# Substitutions in a minibinder directed at a MoaD/ThiS family protein

The target was a MoaD/ThiS family protein from the Terrabacteria group.

Target sequence: MAVTVYVASVIQRAVGDQKQLEAEGSTIAELIDDLESRYPGFRAQVSDESGALHRFVNVYLNDEDVRYLQGTGTALSEGDSVSFLPALAGGR

Starting minibinder sequence: SEEELREMFDALSGLAMALLMRGKNPEEIYRKLRASVERHVGEEGLRRYRETIDRVAEIFKEKYRELMAEEAANQ

In silico complex, binder last:
Amino acid sequence: MAVTVYVASVIQRAVGDQKQLEAEGSTIAELIDDLESRYPGFRAQVSDESGALHRFVNVYLNDEDVRYLQGTGTALSEGDSVSFLPALAGGR
Amino acid sequence: SEEELREMFDALSGLAMALLMRGKNPEEIYRKLRASVERHVGEEGLRRYRETIDRVAEIFKEKYRELMAEEAANQ
């Protein structure tokens, strides 16, 4: 599945200073693998050693936070938008 | 309660940021913030969180203007 990926400024360095890029994957986890294969170090910015998303990183599939879906196992469709951004939890 | 308002503010701010990164304008952001609250909390949520929605929408309207000003300056 080809998807458009958007990354917040704090993550852009890991993907060659791009704000928007194309990537492929059938799930969020596979999408992260695709990005890691092309940009070594990307996975460390968004996930921990177990493969779970960092609690200080939010991932949106279109308009929905994947935490309310299947997390990294959330399925992707052709043309989806996936956004990686720092979590704003705690209002601080 | 204050905790519920803060949690809603944080959730809407996250969504608004994702929308801003996707290039959505302030009207689209406002509309999607309202849609998200209605979807998760219902029509009563639109009344209960009206001020929170408006506040987040205003914050991200300013961020949009700043982004547009930066883009113009870099031409």
């Amino acid at each position: 599945m080809a998807v458009t990926v958007y990354v917040a400024s704090v993550i852009q360095r890991a993907v060659g200073d791009q704000k928007q890029l194309e990537a492929e994957g059938s799930t969020i986890a596979e999408l992260i693998d695709d990005l890691e294969s092309r940009y070594p170090g990307f996975r460390a910015q968004v996930s921990d050693e177990s493969g779970a998303l960092h609690r200080f990183v939010n991932v949106y599939l279109n308009d929905e936070d994947v935490r309310y879906l299947q997390g990294t196992g959330t399925a992707l469709s052709e043309g989806d938008s996936v956004s990686f951004l720092p979590a704003l939890a705690g209002g601080r | 309660s204050e905790e519920e308002l803060r949690e809603m503010f944080d959730a809407l701010s996250g969504l608004a940021m994702a929308l801003l990164m996707r290039g959505k304008n302030p009207e689209e952001i406002y509309r999607k913030l309202r849609a998200s609250v209605e979807r998760h909390v219902g029509e009563e949520g639109l009344r209960r969180y009206r001020e929170t929605i408006d506040r987040v929408a205003e914050i991200f309207k300013e961020k949009y203007r700043e982004l547009m000003a930066e883009e113009a300056a870099n031409q």

All structures and binding outcomes described here were computed, and none was measured in an experiment.

## 1. Met17Gln

The first round replaced Met17, which lay in binder helix 1 against target Leu85, with glutamine. The substitution was predicted to be beneficial and was carried forward. Gln17 kept the same contact, so the contacts did not explain the gain, although a polar tip may have suited a partly exposed site.

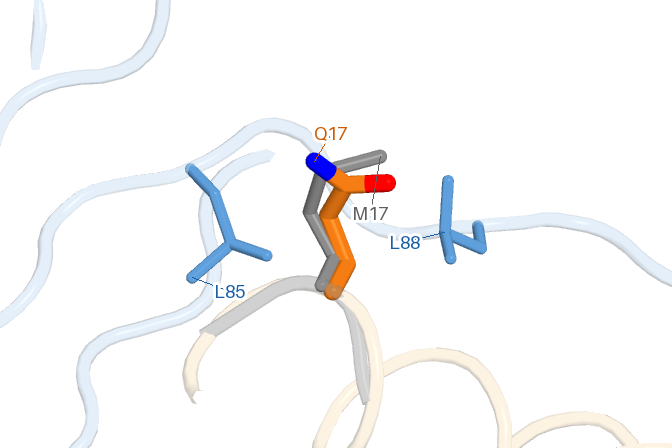
Met17Gln beside target Leu85 and Leu88, with the old side chain gray, the new one orange and target residues blue. In every panel, a dashed line is a polar contact in that particular model; some don't hold up in repeat predictions, and the text doesn't count them.

## 2. Ala18Val/Met21Val/Arg39Gln

In helix 1, binder Ala18 rested on target Tyr60, and binder Met21 on target Tyr6, Val7, Ala8 and Leu85. Arg39 in helix 2 formed a salt bridge with target Glu64. The variant came out far behind in the prediction, with no reliable placement on the target. Crowding at position 18, lost reach at 21 and lost charge at 39 were all plausible causes.

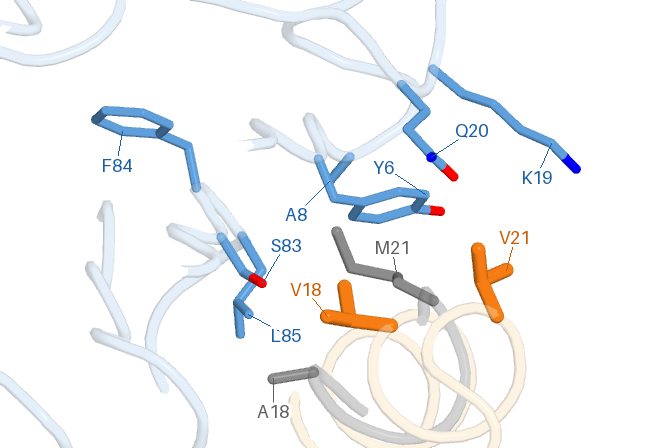
Met21Val and Ala18Val with target residues including Tyr6, Ala8 and Leu85.

## 3. Val41Leu

Val41, in binder helix 2, made no lasting contact with the target. Its replacement by leucine was computed to be unfavorable and was dropped. Leu41 also lacked a stable contact, suggesting an indirect effect, perhaps on packing within the binder.

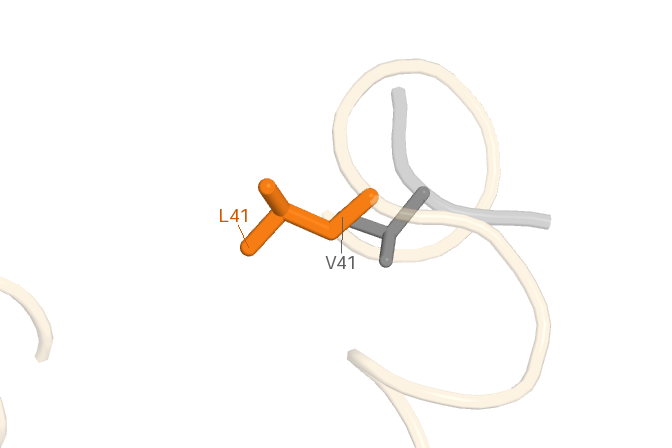
Val41Leu, with no target residue near enough to be drawn.

## 4. Ala18Tyr/Arg22Leu/Lys32Arg

Binder Ala18 touched target Tyr60. One turn along, Arg22 lay against target Tyr6, Asn62 and Ser81 and hydrogen-bonded to the Asn62 backbone. Both it and Lys32 of helix 2 formed salt bridges with target Asp63. By the model, the variant was much less likely to bind, and no dependable complex emerged. Leucine could not have supplied arginine's polar interactions, and tyrosine may have been too bulky, but neither effect was isolated.

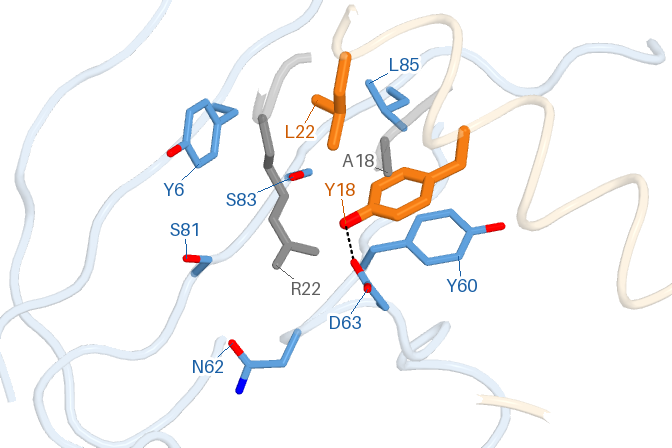
Ala18Tyr and Arg22Leu with target residues including Tyr6, Tyr60, Asn62 and Asp63.

## 5. Met21Ile/Lys32Gln

Binder Met21 covered target Tyr6, Val7, Ala8 and Leu85, while binder Lys32 paired with target Asp63. Replacing both was predicted to be strongly deleterious, and the binder's position became uncertain. Branched isoleucine may have followed this largely nonpolar surface less well than flexible methionine, and glutamine offered the aspartate no opposite charge.

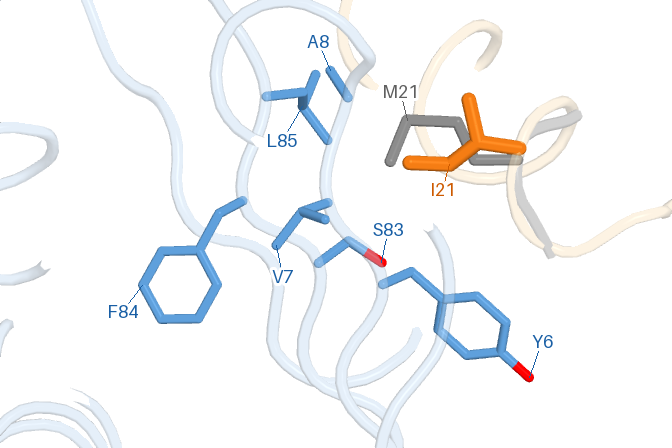
Met21Ile with target residues including Tyr6, Val7, Ala8 and Leu85.

## 6. Arg39Glu

This round reversed the charge of binder Arg39, the salt-bridge partner of target Glu64. The variant fell far behind the best design so far in the prediction and yielded no trustworthy arrangement. The likely reason was that an attraction had become a repulsion beside the target's acidic Asp63 and Glu64.

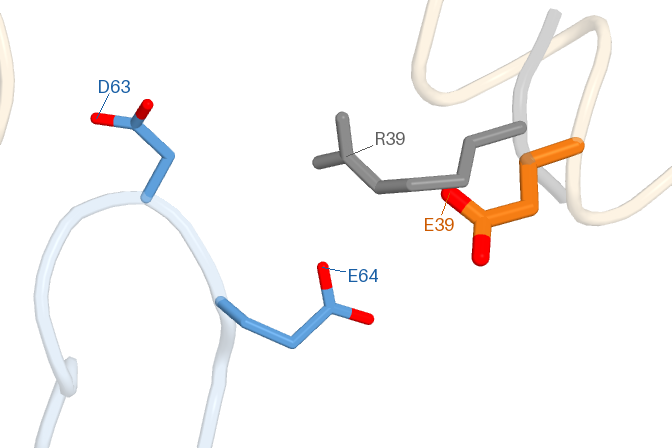
Arg39Glu with target Asp63 and Glu64.

## 7. Leu19Tyr

Leu19, in binder helix 1, only grazed target Asp63. Tyrosine here was computed to be highly unfavorable, and the binder could not be placed with confidence. So slight a contact did not account for the loss; leucine may instead have supported the binder's own packing beside the interface.

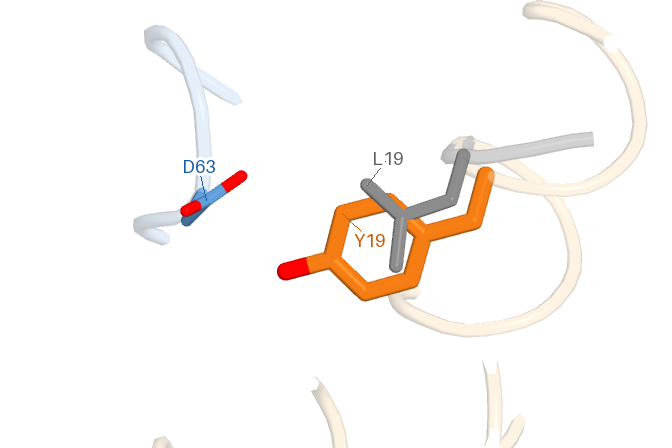
Leu19Tyr beside target Asp63.

## 8. Phe9Ser/Ala18Gln

Both substitutions fell in helix 1, where Phe9 had no persistent target contact and Ala18 met target Tyr60. The model made this variant far less likely to bind and settled on no clear complex. A larger residue at position 18 had again accompanied a loss, consistent with limited room, though removing phenylalanine could also have weakened the binder's fold.

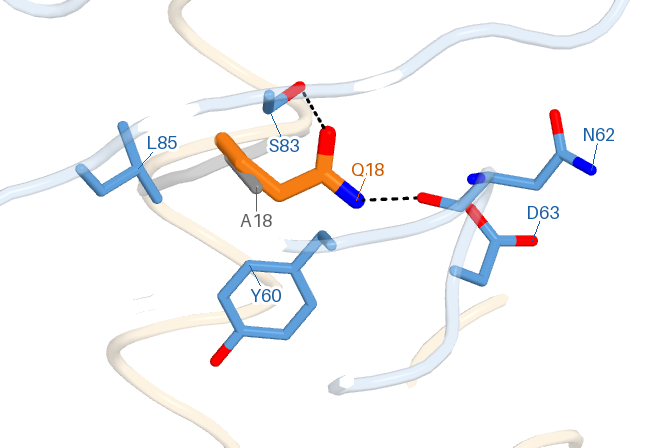
Ala18Gln with target residues including Tyr60, Ser83 and Leu85.

## 9. Asp10Glu/Gln17Tyr/Leu19Met

Binder Asp10 brushed the target's tail from Leu88 to Gly91, binder Gln17 lay on target Leu85, and binder Leu19 skimmed target Asp63. Together the substitutions were predicted to be severely deleterious, leaving no credible binding geometry. A bulky ring at 17 or the loss of leucine at 19 may have been responsible, but their shares could not be separated.

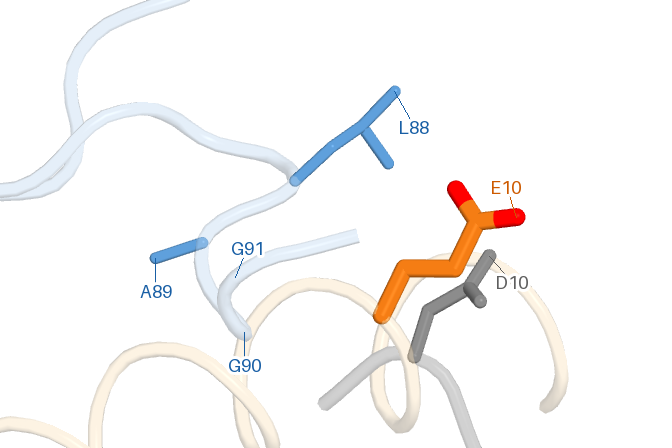
Asp10Glu with target Leu88, Ala89, Gly90 and Gly91.

## 10. Gly14Ser/Glu38Lys

Gly14 in binder helix 1 made only glancing contact with target Tyr60, Leu85 and Leu88, and Glu38 in helix 2 had no regular target partner. The pair came out ahead in the prediction, and both substitutions were kept alongside Gln17.

Ser14 hydrogen-bonded to target Asn58 and Tyr60 and rested against the latter, while binder Ala18 gained contact with target Leu85. The small hydroxyl-bearing side chain probably filled a gap beside two polar groups on a target strand. Binder Lys38 did not engage the target, although an indirect contribution remained possible.

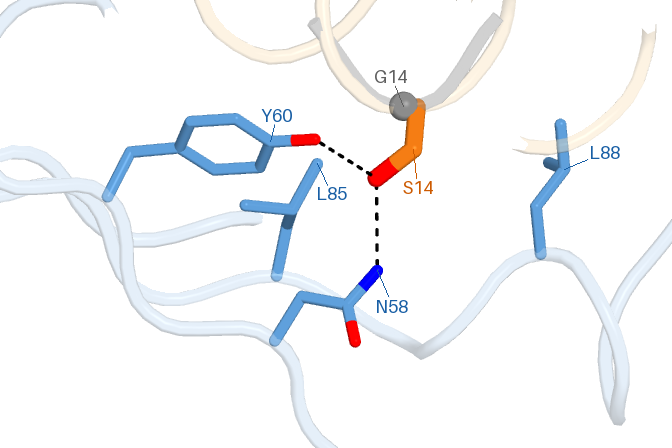
Gly14Ser with target Asn58, Tyr60, Leu85 and Leu88.

## 11. Ser13Glu

Ser13, in binder helix 1, lightly touched target Leu88. Relative to the best design so far, glutamate was computed to be very unfavorable, and no reliable complex was obtained. The original contact offered little explanation, but a longer, charged side chain may have been poorly accommodated beside the nonpolar leucine.

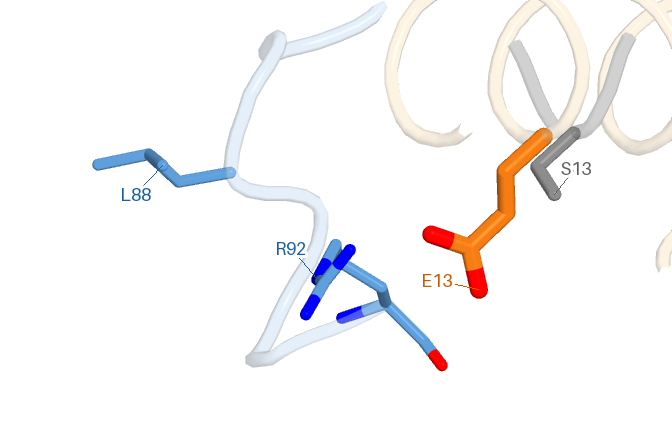
Ser13Glu with target Leu88 and Arg92.

## 12. Ser14Gly/Tyr30Lys

This round removed the binder Ser14 side chain, which bonded to target Asn58 and Tyr60, and replaced Tyr30 of helix 2, which had no sustained target contact. The variant came out behind in the prediction and was set aside. Gly14 lost the hydrogen bonds and merely brushed target Tyr60, Leu85 and Leu88, while binder Lys30 found no partner. This supported a role for the serine, although position 30 may also have contributed.

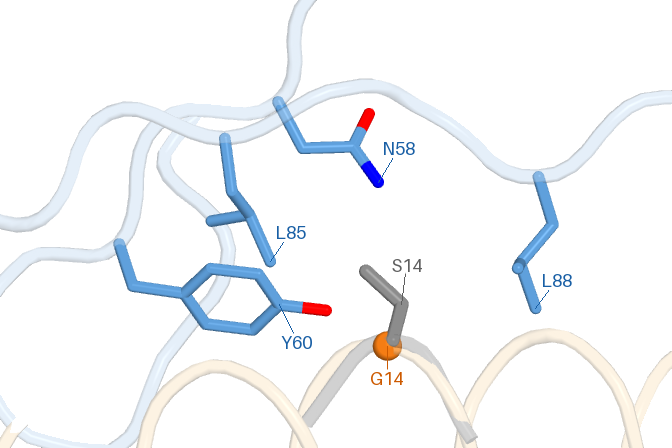
Ser14Gly with target Asn58, Tyr60, Leu85 and Leu88.

## 13. Glu7Ala/Asp10Asn/Leu15Phe

In helix 1, Glu7 had no stable target contact and Asp10 grazed target Leu88 and Ala89. Binder Leu15 lay against target Tyr60 and Asp63, with a backbone hydrogen bond to Tyr60. The variant was more likely to bind, by the model, and became the best design so far.

Phe15 preserved leucine's contacts, Ala7 remained unengaged, and Asn10 brushed target Gly90 and Gly91. Binder Arg39 gained a hydrogen bond to the target Asp63 backbone, while binder Ser14 and Arg22 stopped packing against target Tyr60 and Ser81, respectively. Removing two negative charges may have suited a site with an acidic loop, or the ring may have adjusted the fit.

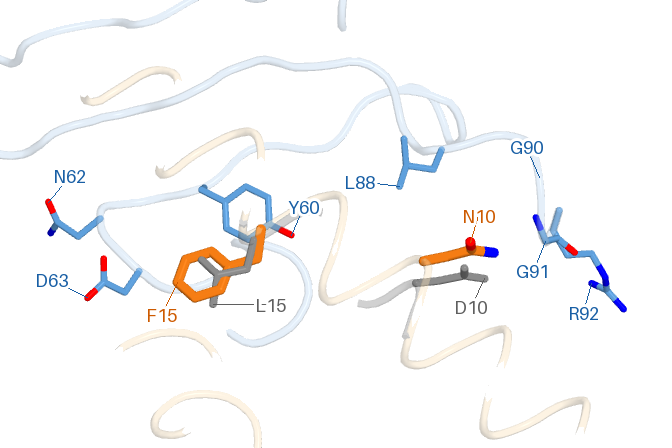
Leu15Phe and Asp10Asn with target residues including Tyr60, Asp63, Gly90 and Gly91.

## 14. Ala18Val/Leu19Asn

Binder Ala18 now sat against target Tyr60 and Leu85, with binder Leu19 at the fringe of target Asp63. The double substitution was predicted to be strongly deleterious. The binder adopted a different orientation, in which Val18 met target Tyr6 and Leu85 but not Tyr60, and its Asn19 still only skimmed target Asp63. Valine's bulk may have displaced the helix, although losing the leucine could also have done so.

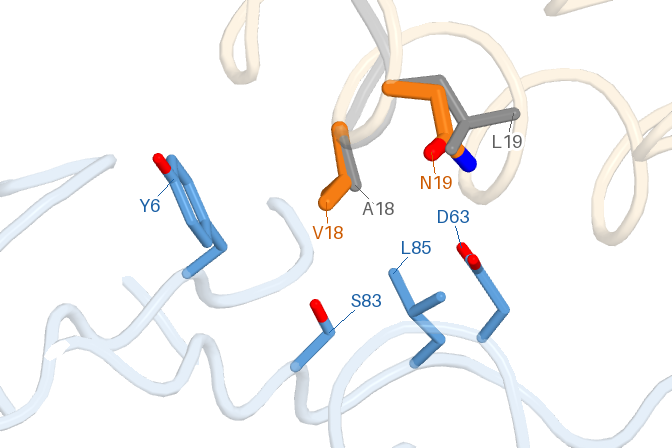
Ala18Val and Leu19Asn with target Tyr6, Asp63, Ser83 and Leu85, the old binder overlaid on the new pose.

## 15. Phe15Leu/Glu28Val

Binder Phe15, which contacted target Tyr60 and Asp63, reverted to leucine, and Glu28 in helix 2, without a steady target partner, became valine. The result was predicted to be neutral and was not adopted. Leu15 made the same contacts as phenylalanine. Binder Ser14 regained its packing against target Tyr60, while binder Arg39 lost its bond to the target Asp63 backbone, changes that may have offset each other.

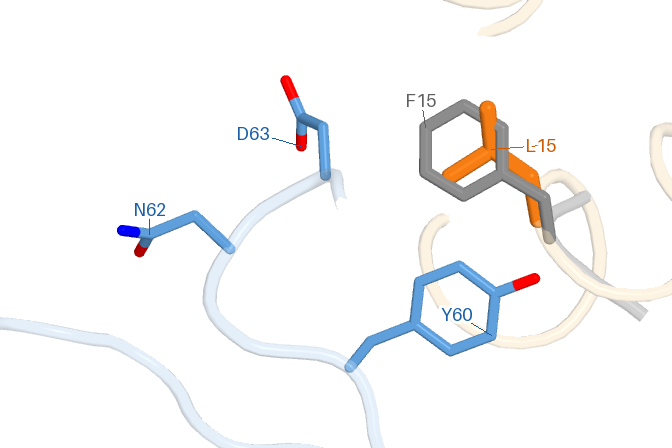
Phe15Leu with target Tyr60, Asn62 and Asp63.

## 16. Phe15Leu/Thr52Val

The same reversion beside target Tyr60 and Asp63 was paired with replacement of Thr52, in binder helix 3 and without lasting target contact. The variant came out level in the prediction, so Phe15 and Thr52 stayed. The contact changes of round 15 recurred, binder Arg22 again reached target Ser81, and binder Val52 engaged nothing on the target. The two reversions suggested that the gain in round 13 owed more to Glu7Ala, Asp10Asn or both than to the ring.

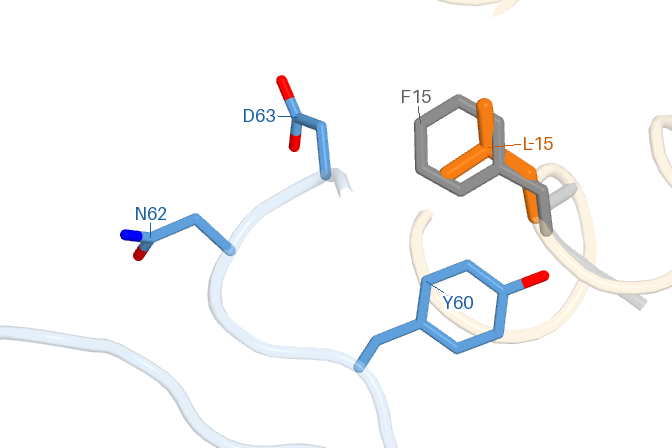
Phe15Leu beside target Tyr60, Asn62 and Asp63.

## 17. Leu5Asp

Leu5, near the start of binder helix 1, had no consistent contact with the target. Aspartate was computed to make little difference and was not retained. It too stayed out of the interface, and the helix end presumably tolerated a charge.

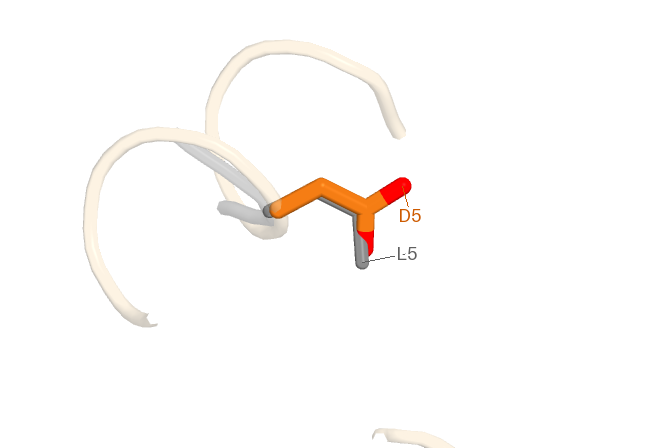
Leu5Asp, with no target residue close enough to be shown.

## 18. Ala11Val/Gln17Asn/Leu19Ile

Binder Ala11 and Leu19 lightly touched target Tyr60 and Asp63, respectively, and binder Gln17 rested on target Leu85. The three substitutions left the design far behind in the prediction, without a well-defined complex. Asparagine may have been too short to reach Leu85, and all three new residues generally favor helices less than those they replaced. No single cause could be assigned.

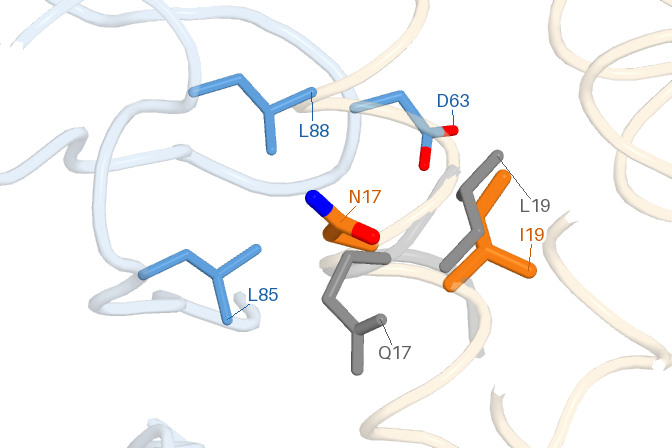
Gln17Asn and Leu19Ile with target Asp63, Leu85 and Leu88.

## 19. Phe15Tyr/Leu19Gln

Binder Phe15 lay on target Tyr60 and Asp63, and Leu19, a helical turn away, grazed that same aspartate. By the model, the variant was much less likely to bind, and its placement was unresolved. Both substitutions added polar groups to a nonpolar stretch of the helix, where burying them may have been costly.

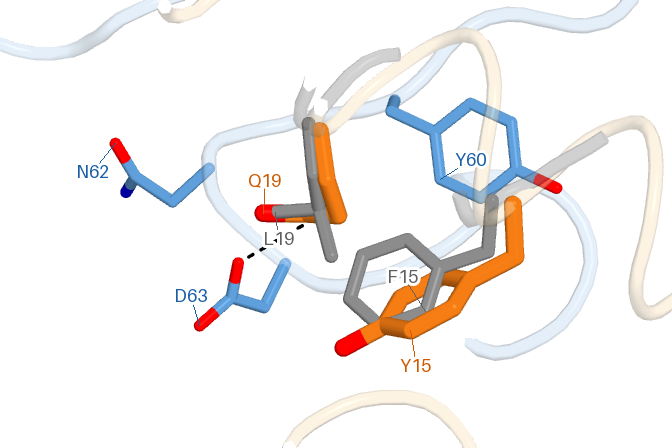
Phe15Tyr and Leu19Gln with target Tyr60, Asn62 and Asp63.

## The final design and the target's preferences

The best design overall came from round 13 and carried Glu7Ala/Asp10Asn/Gly14Ser/Leu15Phe/Met17Gln/Glu38Lys. It came out far ahead of the starting design in the prediction, with a confidently modelled interface.

Final sequence: SEEELRAMFNALSSFAQALLMRGKNPEEIYRKLRASVKRHVGEEGLRRYRETIDRVAEIFKEKYRELMAEEAANQ

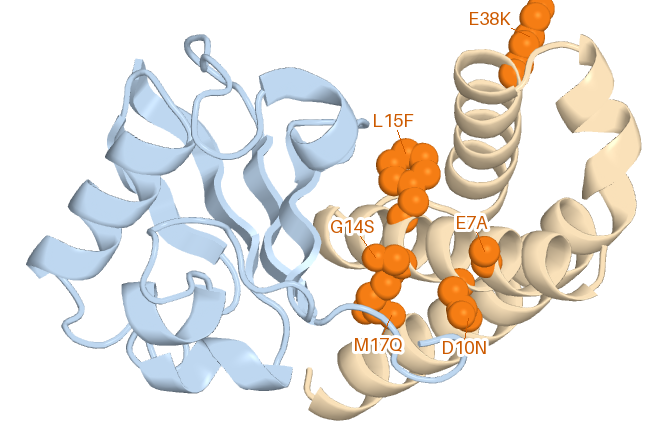
The final complex, with the target pale blue, the binder pale orange and side chains that differ from the start as orange spheres.

The predictions favored a helix fitted closely to the target's strands. On the binder, this meant serine at 14 to bond with target Asn58 and Tyr60, leucine or phenylalanine at 15 against Tyr60, and glutamine at 17 on target Leu85. A small alanine at 18 and a flexible methionine at 21, the latter spanning target Tyr6 to Ala8 and Leu85, also appeared preferable, although neither was changed alone.

At the target's acidic loop, the predictions favored positive charges and hydrogen-bond donors. Binder Arg22 and Lys32 faced target Asp63, and binder Arg39 and His40 faced target Glu64, with the histidine also resting on target Tyr68. Of these, only Arg39 was tested by itself.

The computed results argued against glutamate at binder positions 13 and 39, leucine at 41 and larger residues at 18. They also favored keeping binder Leu19: it scarcely met the target, yet every variant that replaced it, alone or with other substitutions, was predicted to be far less likely to bind.